Side-chain substitutions in a minibinder against a tetrapyrrole methylase domain-containing protein

Our target is a tetrapyrrole methylase domain-containing protein: MFRNKVYIVGVGPGSPKYLTREAEEAIREASVIVGWELDLLPARHLIDGKKIYLQNVKNYVQVAETAAKEARKSNETVAVLRIGDPCISSGLDGLLKVFPDFEVRIVSGISSIQLAAAAAQINIDESVLISFHDGGDDFEKKRRFMLDGLNQNRHLIILTGPDLGPKEAAIYLTNNGISEITPAIVCENLALSDEKISRGTLQDMAAKQFSWRSVMVVI

We start from this minibinder: MKGEIALVFPAYTEDGDDPFIVATFDYDSDMTLEEFKKLFDENGASDYYSDEEIERIFSFFSER

Predicted structure:
Amino acid sequence: MFRNKVYIVGVGPGSPKYLTREAEEAIREASVIVGWELDLLPARHLIDGKKIYLQNVKNYVQVAETAAKEARKSNETVAVLRIGDPCISSGLDGLLKVFPDFEVRIVSGISSIQLAAAAAQINIDESVLISFHDGGDDFEKKRRFMLDGLNQNRHLIILTGPDLGPKEAAIYLTNNGISEITPAIVCENLALSDEKISRGTLQDMAAKQFSWRSVMVVI
Amino acid sequence: MKGEIALVFPAYTEDGDDPFIVATFDYDSDMTLEEFKKLFDENGASDYYSDEEIERIFSFFSER
């Protein structure tokens, strides 16, 4: 009762139609909204009239900390919005550190991972999920993990990133013994107006340029 | 869309200690881009936010 509440809300991959009822309820309850404009977009119709703390890459932590500080003073409920699902490449660990004295509720959202698996017509539980969305010291381990997954007859669902785009992933896999004719799908901007799904083989993907903000499925 | 935007950015100080400024202003989707940029300037945020960032934020609030 003396603790503020924070919802960390998955708003789906882009279109408002993917908002869950639980996400809508959490956003309506909150008086304070935190997020980058892209994170807020699917829920734009729900945040009118609210106080919005805008994040960017330079002030990400400081914005959330400021919102938490002000919400403590006023006993306000905060909703931190995240594109897709908060448990996937969305800075969850950092957010949890901002709100240690809040009752934290994570609200699931439809992830681009789910949409990519649907487009590829594969079972997610027969896949290995690997994210290159945030660069880091484990880059080489992640690349090797792609090989290990395929060598154990698992599909790959890859969140590509600035250090490894779909072309570079395809080149790495084929250079390391994976067949060039292995089926692959690259999904750019899923659930947005400029959505583009490219279907082919690793050889096809190695010959094309893609947005590094993609979901690549290797079947 | 109408509401309140809160911006958080570092302030320059003589001691090299950069406390964060919290600047809030009302927004209205009927604003022009020029009016929106002026709000950033008047709140001291324009040195921290690039024109591209301000335009992207404007597009979100104005649907333009």
């Amino acid at each position: 009762m003396f603790r503020n509440k924070v919802y960390i809300v998955g708003v789906g991959p882009g279109s408002p139609k993917y908002l869950t009822r639980e996400a809508e309820e959490a956003i309506r309850e909150a008086s304070v909204i935190v997020g980058w404009e892209l994170d807020l977009l699917p829920a734009r119709h729900l945040i009118d009239g609210k106080k919005i703390y805008l994040q960017n890459v330079k002030n990400y932590v400081q914005v959330a900390e400021t919102a938490a500080k002000e919400a403590r003073k006023s006993n306000e409920t905060v909703a931190v919005l995240r594109i897709g699902d908060p448990c996937i490449s969305s800075g969850l660990d950092g957010l949890l550190k901002v709100f240690p004295d809040f009752e934290v509720r994570i609200v699931s959202g439809i992830s681009s991972i789910q949409l990519a698996a649907a487009a590829a017509q594969i079972n997610i539980d027969e896949s290995v999920l690997i994210s290159f969305h945030d660069g880091g010291d484990d880059f080489e381990k992640k690349r090797r993990f792609m090989l290990d997954g395929l060598n154990q007859n698992r599909h790959l669902i890859i969140l590509t990133g600035p250090d490894l785009g779909p072309k570079e992933a395809a080149i790495y896999l084929t250079n390391n013994g994976i067949s060039e004719i292995t089926p692959a799908i690259v999904c750019e901007n899923l659930a947005l107006s400029d959505e583009k799904i490219s279907r082919g083989t690793l050889q096809d993907m190695a010959a094309k340029q893609f947005s590094w903000r993609s979901v690549m499925v290797v079947i | 869309m109408k509401g309140e935007i809160a911006l958080v950015f570092p302030a320059y100080t003589e001691d090299g200690d950069d406390p964060f400024i919290v600047a809030t202003f009302d927004y209205d989707s009927d604003m022009t881009l020029e009016e929106f940029k002026k709000l950033f300037d008047e709140n001291g945020a324009s040195d921290y936010y690039s024109d591209e960032e301000i335009e992207r934020i404007f597009s979100f609030f104005s649907e333009r």

Every structure and binding outcome here is predicted in silico rather than measured.

The first design is p.Tyr48Trp. The binder's Tyr48 sits in a loop, touching the target's Lys58 and Asn59, with a backbone hydrogen bond to Lys58. The substitution is computed to be unfavorable, so the starting sequence remains our parent, the best design so far. Tryptophan keeps the hydrogen bond but loses the packing, perhaps because its larger ring fits poorly here.

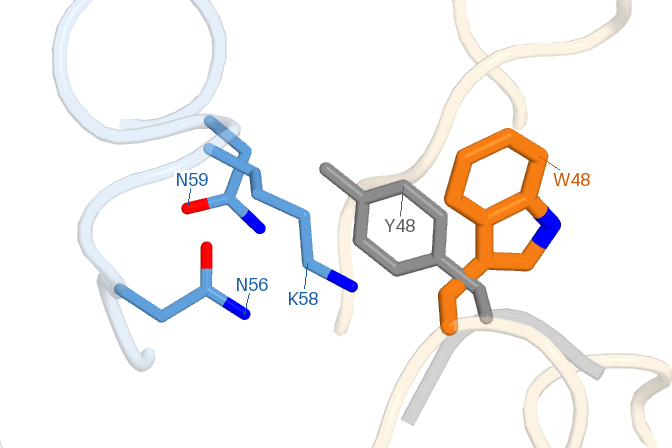
Here is p.Tyr48Trp, with the old side chain in gray, the new one in orange, and target residues Asn56, Lys58 and Asn59 in blue. Only one of the repeated predictions is pictured each time, with dashes for its possible hydrogen bonds; some don't hold up in repeat predictions, and the text doesn't count them.

Next comes p.Thr24Val, on the binder's second strand, where threonine has no lasting contact with the target. This is a predicted gain, and Val24 enters the parent. Valine makes no lasting contact either, although the binder's Ile57 now meets the target's Glu37. Replacing a hydroxyl with a methyl may help the strand settle, but the contacts offer no direct explanation.

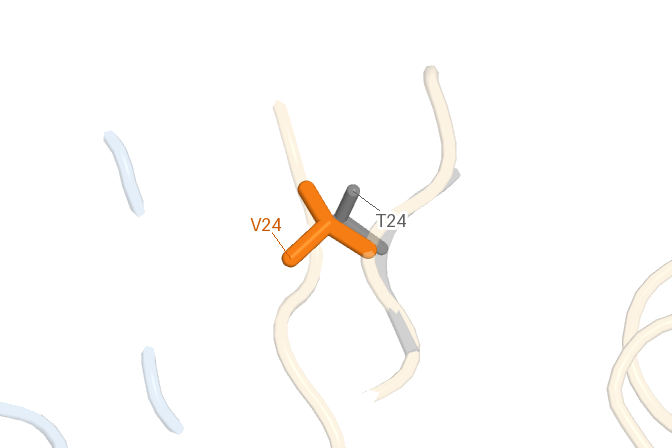
The site of p.Thr24Val, with no target residue near enough to draw.

With p.Ser62Thr we move to a loop near the binder's C terminus, where serine just grazes the target's Arg44. The design underperforms in silico, and we keep serine. Threonine grazes the same arginine, so the contacts leave the cost of its extra methyl unexplained.

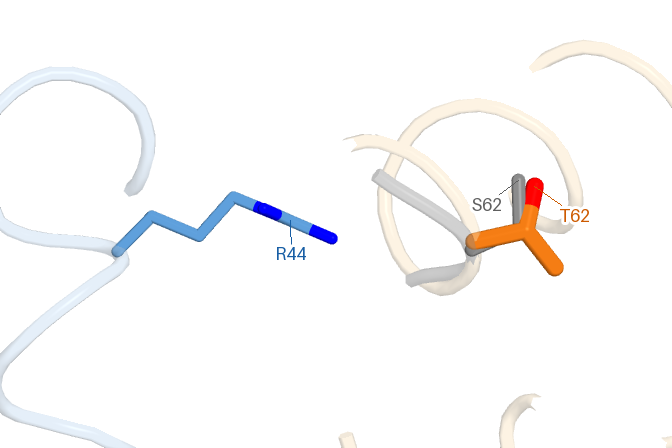
A view of p.Ser62Thr beside the target's Arg44.

Now consider p.Ile5Phe. Ile5 rests against the target's Leu54 from the binder's first strand, which pairs with a target strand through backbone hydrogen bonds. The result is a large predicted loss, and Ile5 stays. Phenylalanine leaves Leu54 and only brushes the target's Ile52. The binder's Glu4 also loses its backbone bond to target Lys50, and its Ile57 loses target Glu37. The ring is probably too bulky to let the strands pair fully.

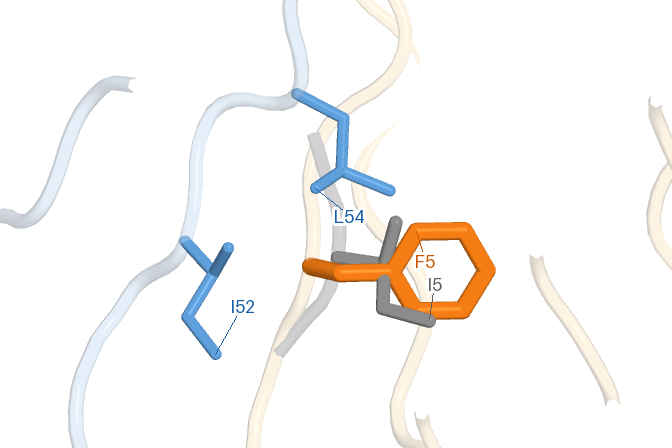
The substitution p.Ile5Phe, with target residues Ile52 and Leu54.

On the binder's second helix we try p.Phe60Val. Phe60 lies against the target's Glu37, Leu40, Leu41, Arg44 and Ile47, and makes a backbone hydrogen bond to Arg44. This design is predicted to bind more tightly and becomes the parent. Valine keeps that bond and the packing with Glu37, Leu40 and Leu41. The binder's Glu53 gains a hydrogen bond to target Asn56 and its Arg56 settles against target Glu37, while its Glu63 loses a backbone bond to Arg44. A smaller side chain may let the whole helix seat better, even though it touches less of the target itself.

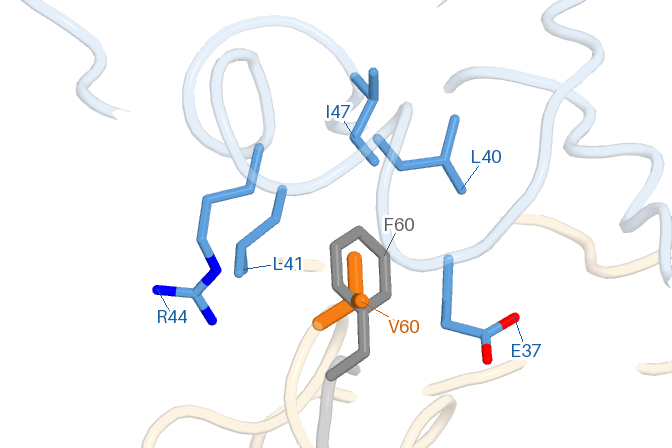
Target residues Glu37, Leu40, Leu41, Arg44 and Ile47 around p.Phe60Val.

The design p.Tyr12Asp changes a binder loop residue that has no persistent target contact. It is computed to be unfavorable and is set aside. Aspartate finds no partner either, yet the binder's Tyr48 lets go of target Lys58, and its Glu53 loses the bond to target Asn56. The effect looks indirect, perhaps because the tyrosine supports the binder's own fold.

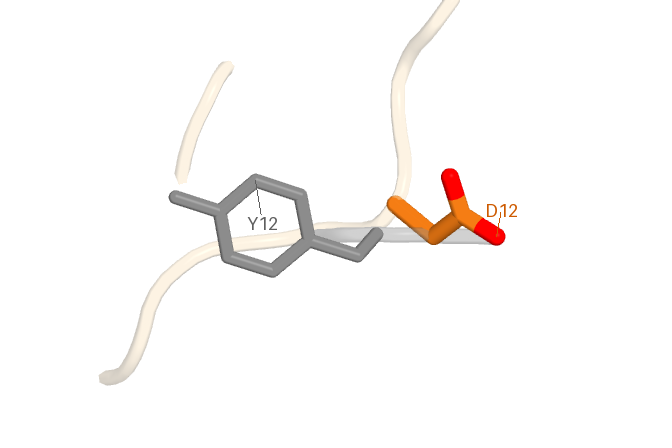
The site of p.Tyr12Asp, with no target residue within drawing range.

We return to binder position 48 with p.Tyr48Leu. In this parent, tyrosine leans on the target's Lys58 and makes a backbone hydrogen bond to it. We get a predicted loss, so tyrosine stays. Leucine still touches Lys58, but its backbone bond moves to target Asn56. Its neighbors rearrange too: binder Asp47 bonds to Lys58, binder Tyr49 touches Asn56 and bonds to the backbone of target Leu54, and binder Glu53 loses Asn56. Apparently the new arrangement is worth less than the one it displaces.

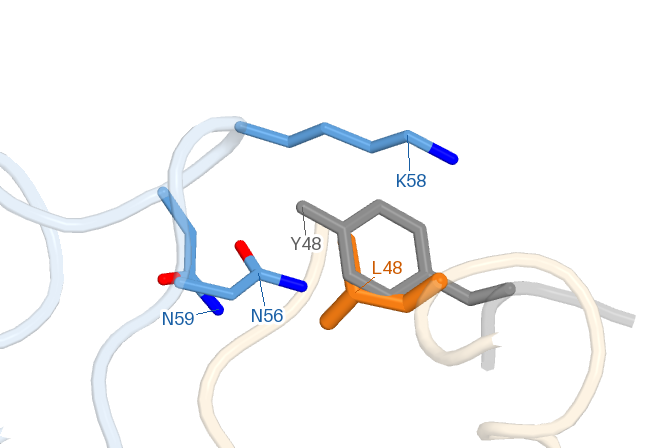
A view of p.Tyr48Leu with the target's Asn56, Lys58 and Asn59.

Back on the binder's first strand, we have p.Val8Phe. Val8 nestles against Gln62, Val63 and Thr66 on a target helix and makes a backbone hydrogen bond to target Asn59. The design is predicted to bind far more weakly, and we retain valine. The variant cannot be placed reliably on the target, so we have no new contacts to read. A space that suits valine probably cannot hold an aromatic ring.

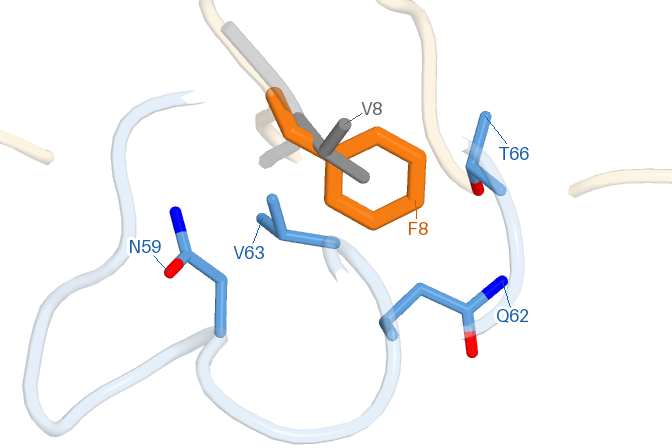
The substitution p.Val8Phe, with target residues Asn59, Gln62, Val63 and Thr66.

Two substitutions arrive together in p.Glu4Gln/p.Val60Phe. The binder's Glu4 pairs its backbone with target Lys50 and Ile52 and touches Lys51, while its Val60 meets target Glu37, Leu40 and Leu41. The pair underperforms badly in silico, and neither is kept. Gln4 preserves the glutamate's contacts. Phe60 again reaches across target Arg44 and Ile47, but binder Glu53 loses its bond to target Asn56, and binder Arg56 its packing with Glu37. Undoing the earlier gain likely explains part of this, and removing a negative charge beside Lys51 may add to it, though p.Glu4Gln is not tested alone.

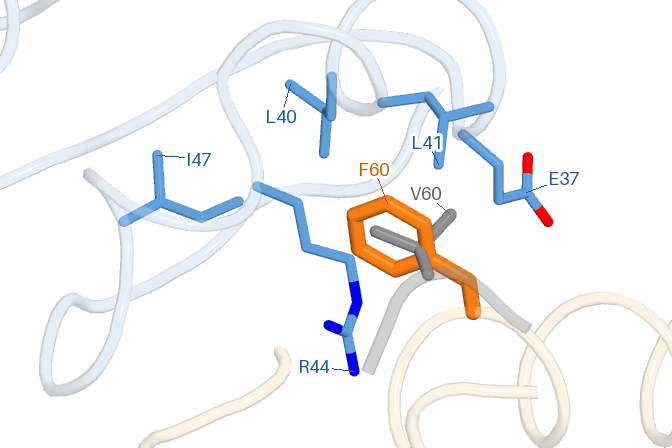
Here p.Val60Phe appears with the target's Glu37, Leu40, Leu41, Arg44 and Ile47.

Next is p.Phe20Trp, on the binder's second strand, where phenylalanine touches the target's Gln62. It outperforms the parent in silico, and we carry Trp20 forward. Tryptophan holds on to Gln62 and also reaches target Asn59. The broader ring plausibly gives these amide side chains more surface to lie against.

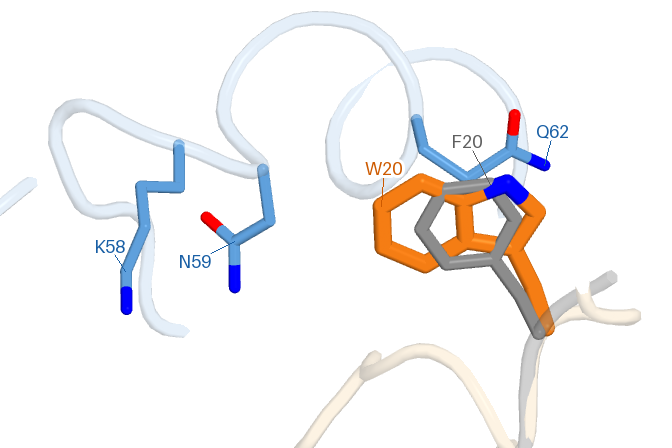
Target residues Lys58, Asn59 and Gln62 beside p.Phe20Trp.

The design p.Trp20Ser puts a small polar side chain in place of that ring, which covers target Asn59 and Gln62. The predicted loss is large, so Trp20 remains. Serine merely skims target Thr66, while binder Val22 loses Thr66 and binder Phe61 loses target Leu54. Changes so widely spread suggest that the ring helps position the whole binder.

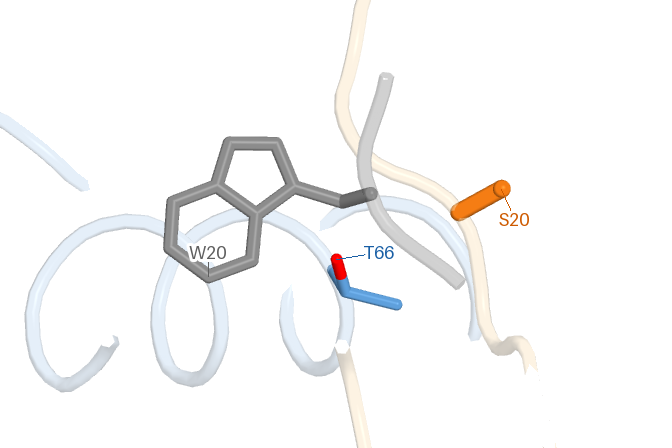
A view of p.Trp20Ser and target Thr66, with the old binder laid onto the new pose.

In p.Ile57Ser we change a residue on the binder's second helix that rests on the target's Leu54. This design is predicted to bind more weakly, and the parent stands. Serine has only glancing contact with target Glu37 and Leu54. Binder Tyr49 picks up contacts with Leu54 and target Asn56, while binder Glu53 loses its bond to Asn56. The tyrosine apparently cannot make up for isoleucine's nonpolar cover over Leu54.

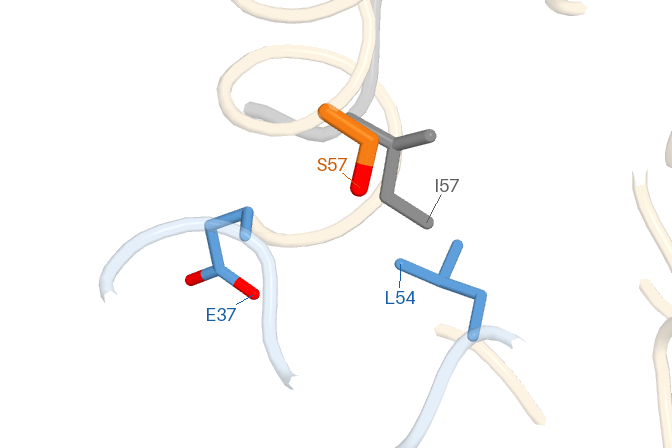
The substitution p.Ile57Ser, with the target's Glu37 and Leu54.

Now take p.Val22Leu/p.Tyr27Trp, both on the binder's second strand. Val22 touches target Thr66, and Tyr27 scarcely reaches target Ile47. The combination is computed to be favorable, and both enter the parent. Leu22 keeps Thr66 and extends to target Glu70, while Trp27 sits against Ile47. Each larger side chain seems to close a gap, but we cannot divide the credit between them.

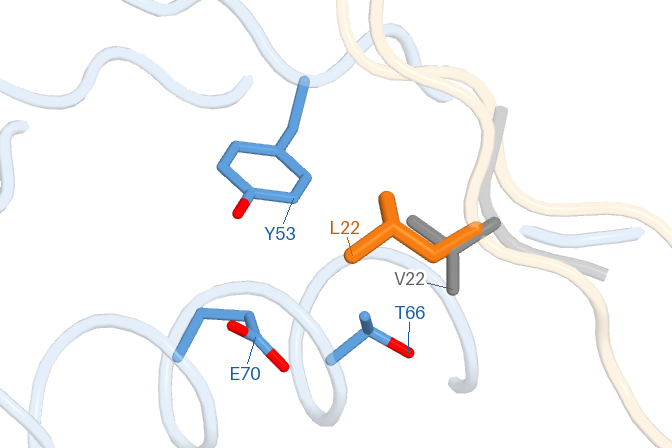
Here p.Val22Leu appears with target residues Tyr53, Thr66 and Glu70.

With p.Trp27Met, the binder's ring against target Ile47 becomes a flexible chain. The design underperforms in silico, and we keep tryptophan. Methionine finds no stable contact, and binder Ile57 slips away from target Glu37. This suggests that a broad, rigid ring is useful for reaching Ile47.

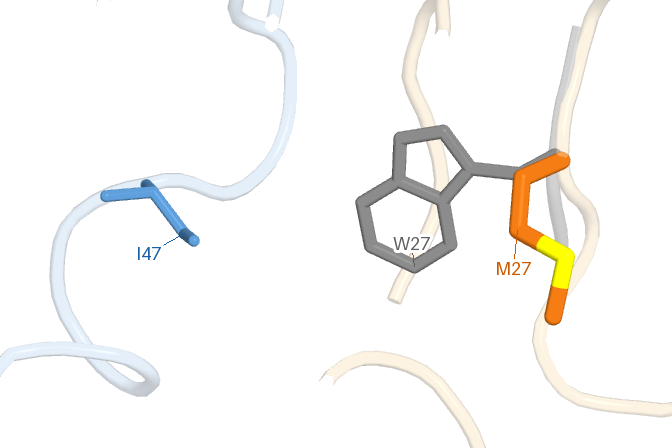
A view of p.Trp27Met beside the target's Ile47.

The design p.Leu7Ser/p.Leu22Val alters both binder strands. Leu7 lies against target Leu54, and Leu22 against target Thr66 and Glu70. It is computed to be strongly unfavorable, and both leucines stay. No dependable binding arrangement emerges. Valine at position 22 is compatible with binding in earlier predictions, so I suspect the loss of nonpolar bulk at position 7, although this pair cannot establish that.

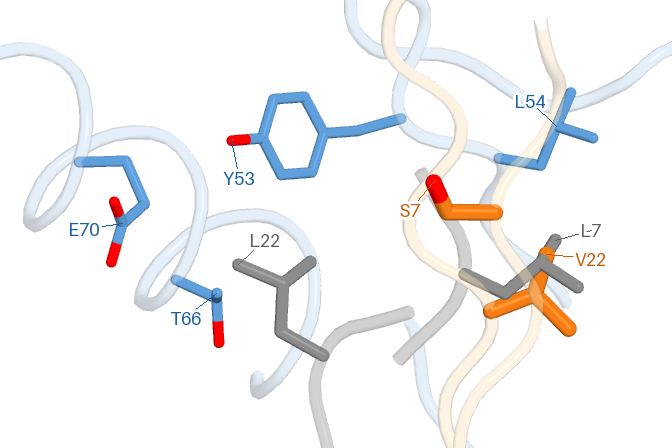
The variant p.Leu7Ser/p.Leu22Val laid onto the earlier design's pose, with target residues Tyr53, Leu54, Thr66 and Glu70.

We come to p.Tyr48His. The parent's tyrosine touches target Lys58 and Asn59 and has its backbone bond to Lys58. Predicted binding is essentially unchanged, and the parent keeps tyrosine. Histidine has no sustained target contact, yet it avoids the losses seen with tryptophan and leucine. Contacts alone therefore do not explain this position, and how the loop accommodates each side chain may matter more.

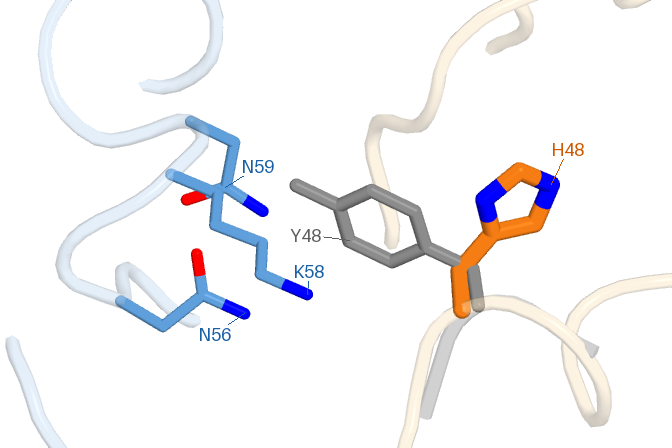
Target residues Asn56, Lys58 and Asn59 with p.Tyr48His.

Consider p.Trp20Ser/p.Phe61Ile. The binder's Trp20 covers target Asn59 and Gln62, and its Phe61, on the second helix, sits among target Leu40, Ile47, Ile52 and Leu54. The outcome is a large predicted loss, and neither substitution is adopted. Ser20 only brushes Gln62, and Ile61 retains just Ile47. Binder Trp27 loses Ile47 and binder Ser62 its backbone bond to target Arg44, although the binder's Tyr48 and Tyr49 gain hydrogen bonds to target Asn56 and Leu54, respectively. Lost aromatic packing is the likely cause, but p.Trp20Ser is already very costly alone, so the share due to p.Phe61Ile is unknown.

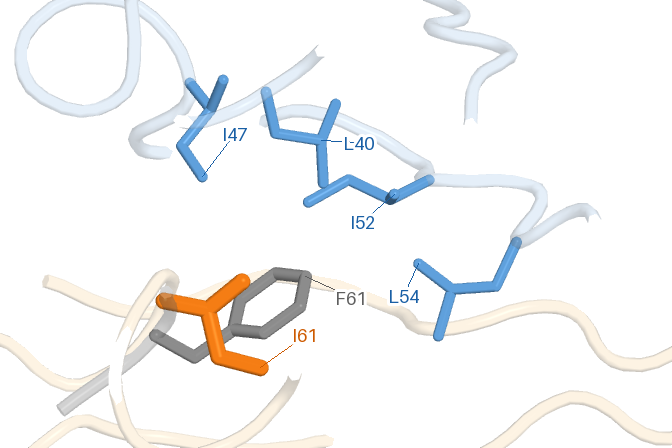
Here p.Phe61Ile appears with the target's Leu40, Ile47, Ile52 and Leu54.

The best design overall is p.Phe20Trp/p.Val22Leu/p.Thr24Val/p.Tyr27Trp/p.Phe60Val. It is predicted to bind far more tightly than the start, through a confidently modelled interface in which its Val24 now touches target Lys51.

Its sequence is: MKGEIALVFPAYTEDGDDPWILAVFDWDSDMTLEEFKKLFDENGASDYYSDEEIERIFSVFSER

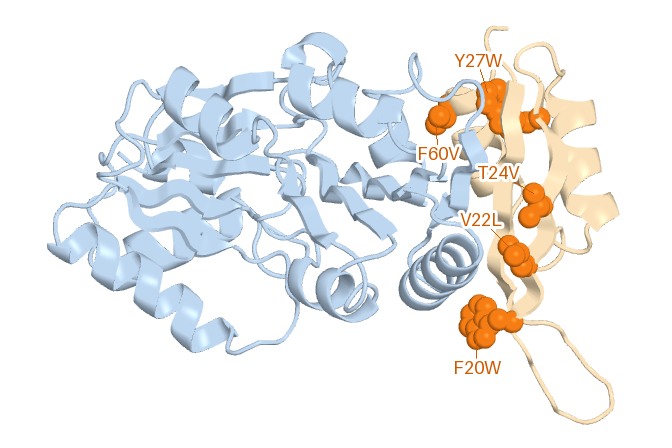
The whole final complex, with the target in pale blue, the binder in pale orange, and side chains that differ from the start as orange spheres.

So what does this target want? The predictions favor a binder strand whose residues 2, 4 and 6 pair backbone to backbone with the target's stretch from Gly49 to Leu54. They favor aliphatic side chains around target Leu54, supplied by the binder's Ile5, Leu7 and Ile57, and a compact Val8 against the target helix. On the binder's second strand, they prefer tryptophan at 20, over target Asn59 and Gln62, valine at 24, and Leu22 together with Trp27, reaching target Glu70 and Ile47. On the second helix, valine suits position 60 better than phenylalanine, while Phe61 covers the neighboring nonpolar patch of the target.

The predictions argue against phenylalanine at binder positions 5 and 8, serine at 20, 57 and probably 7, methionine at 27, and tryptophan or leucine at 48. They also call for care at binder positions 12 and 62, where a substitution can weaken predicted binding even though the side chain has little or no contact with the target.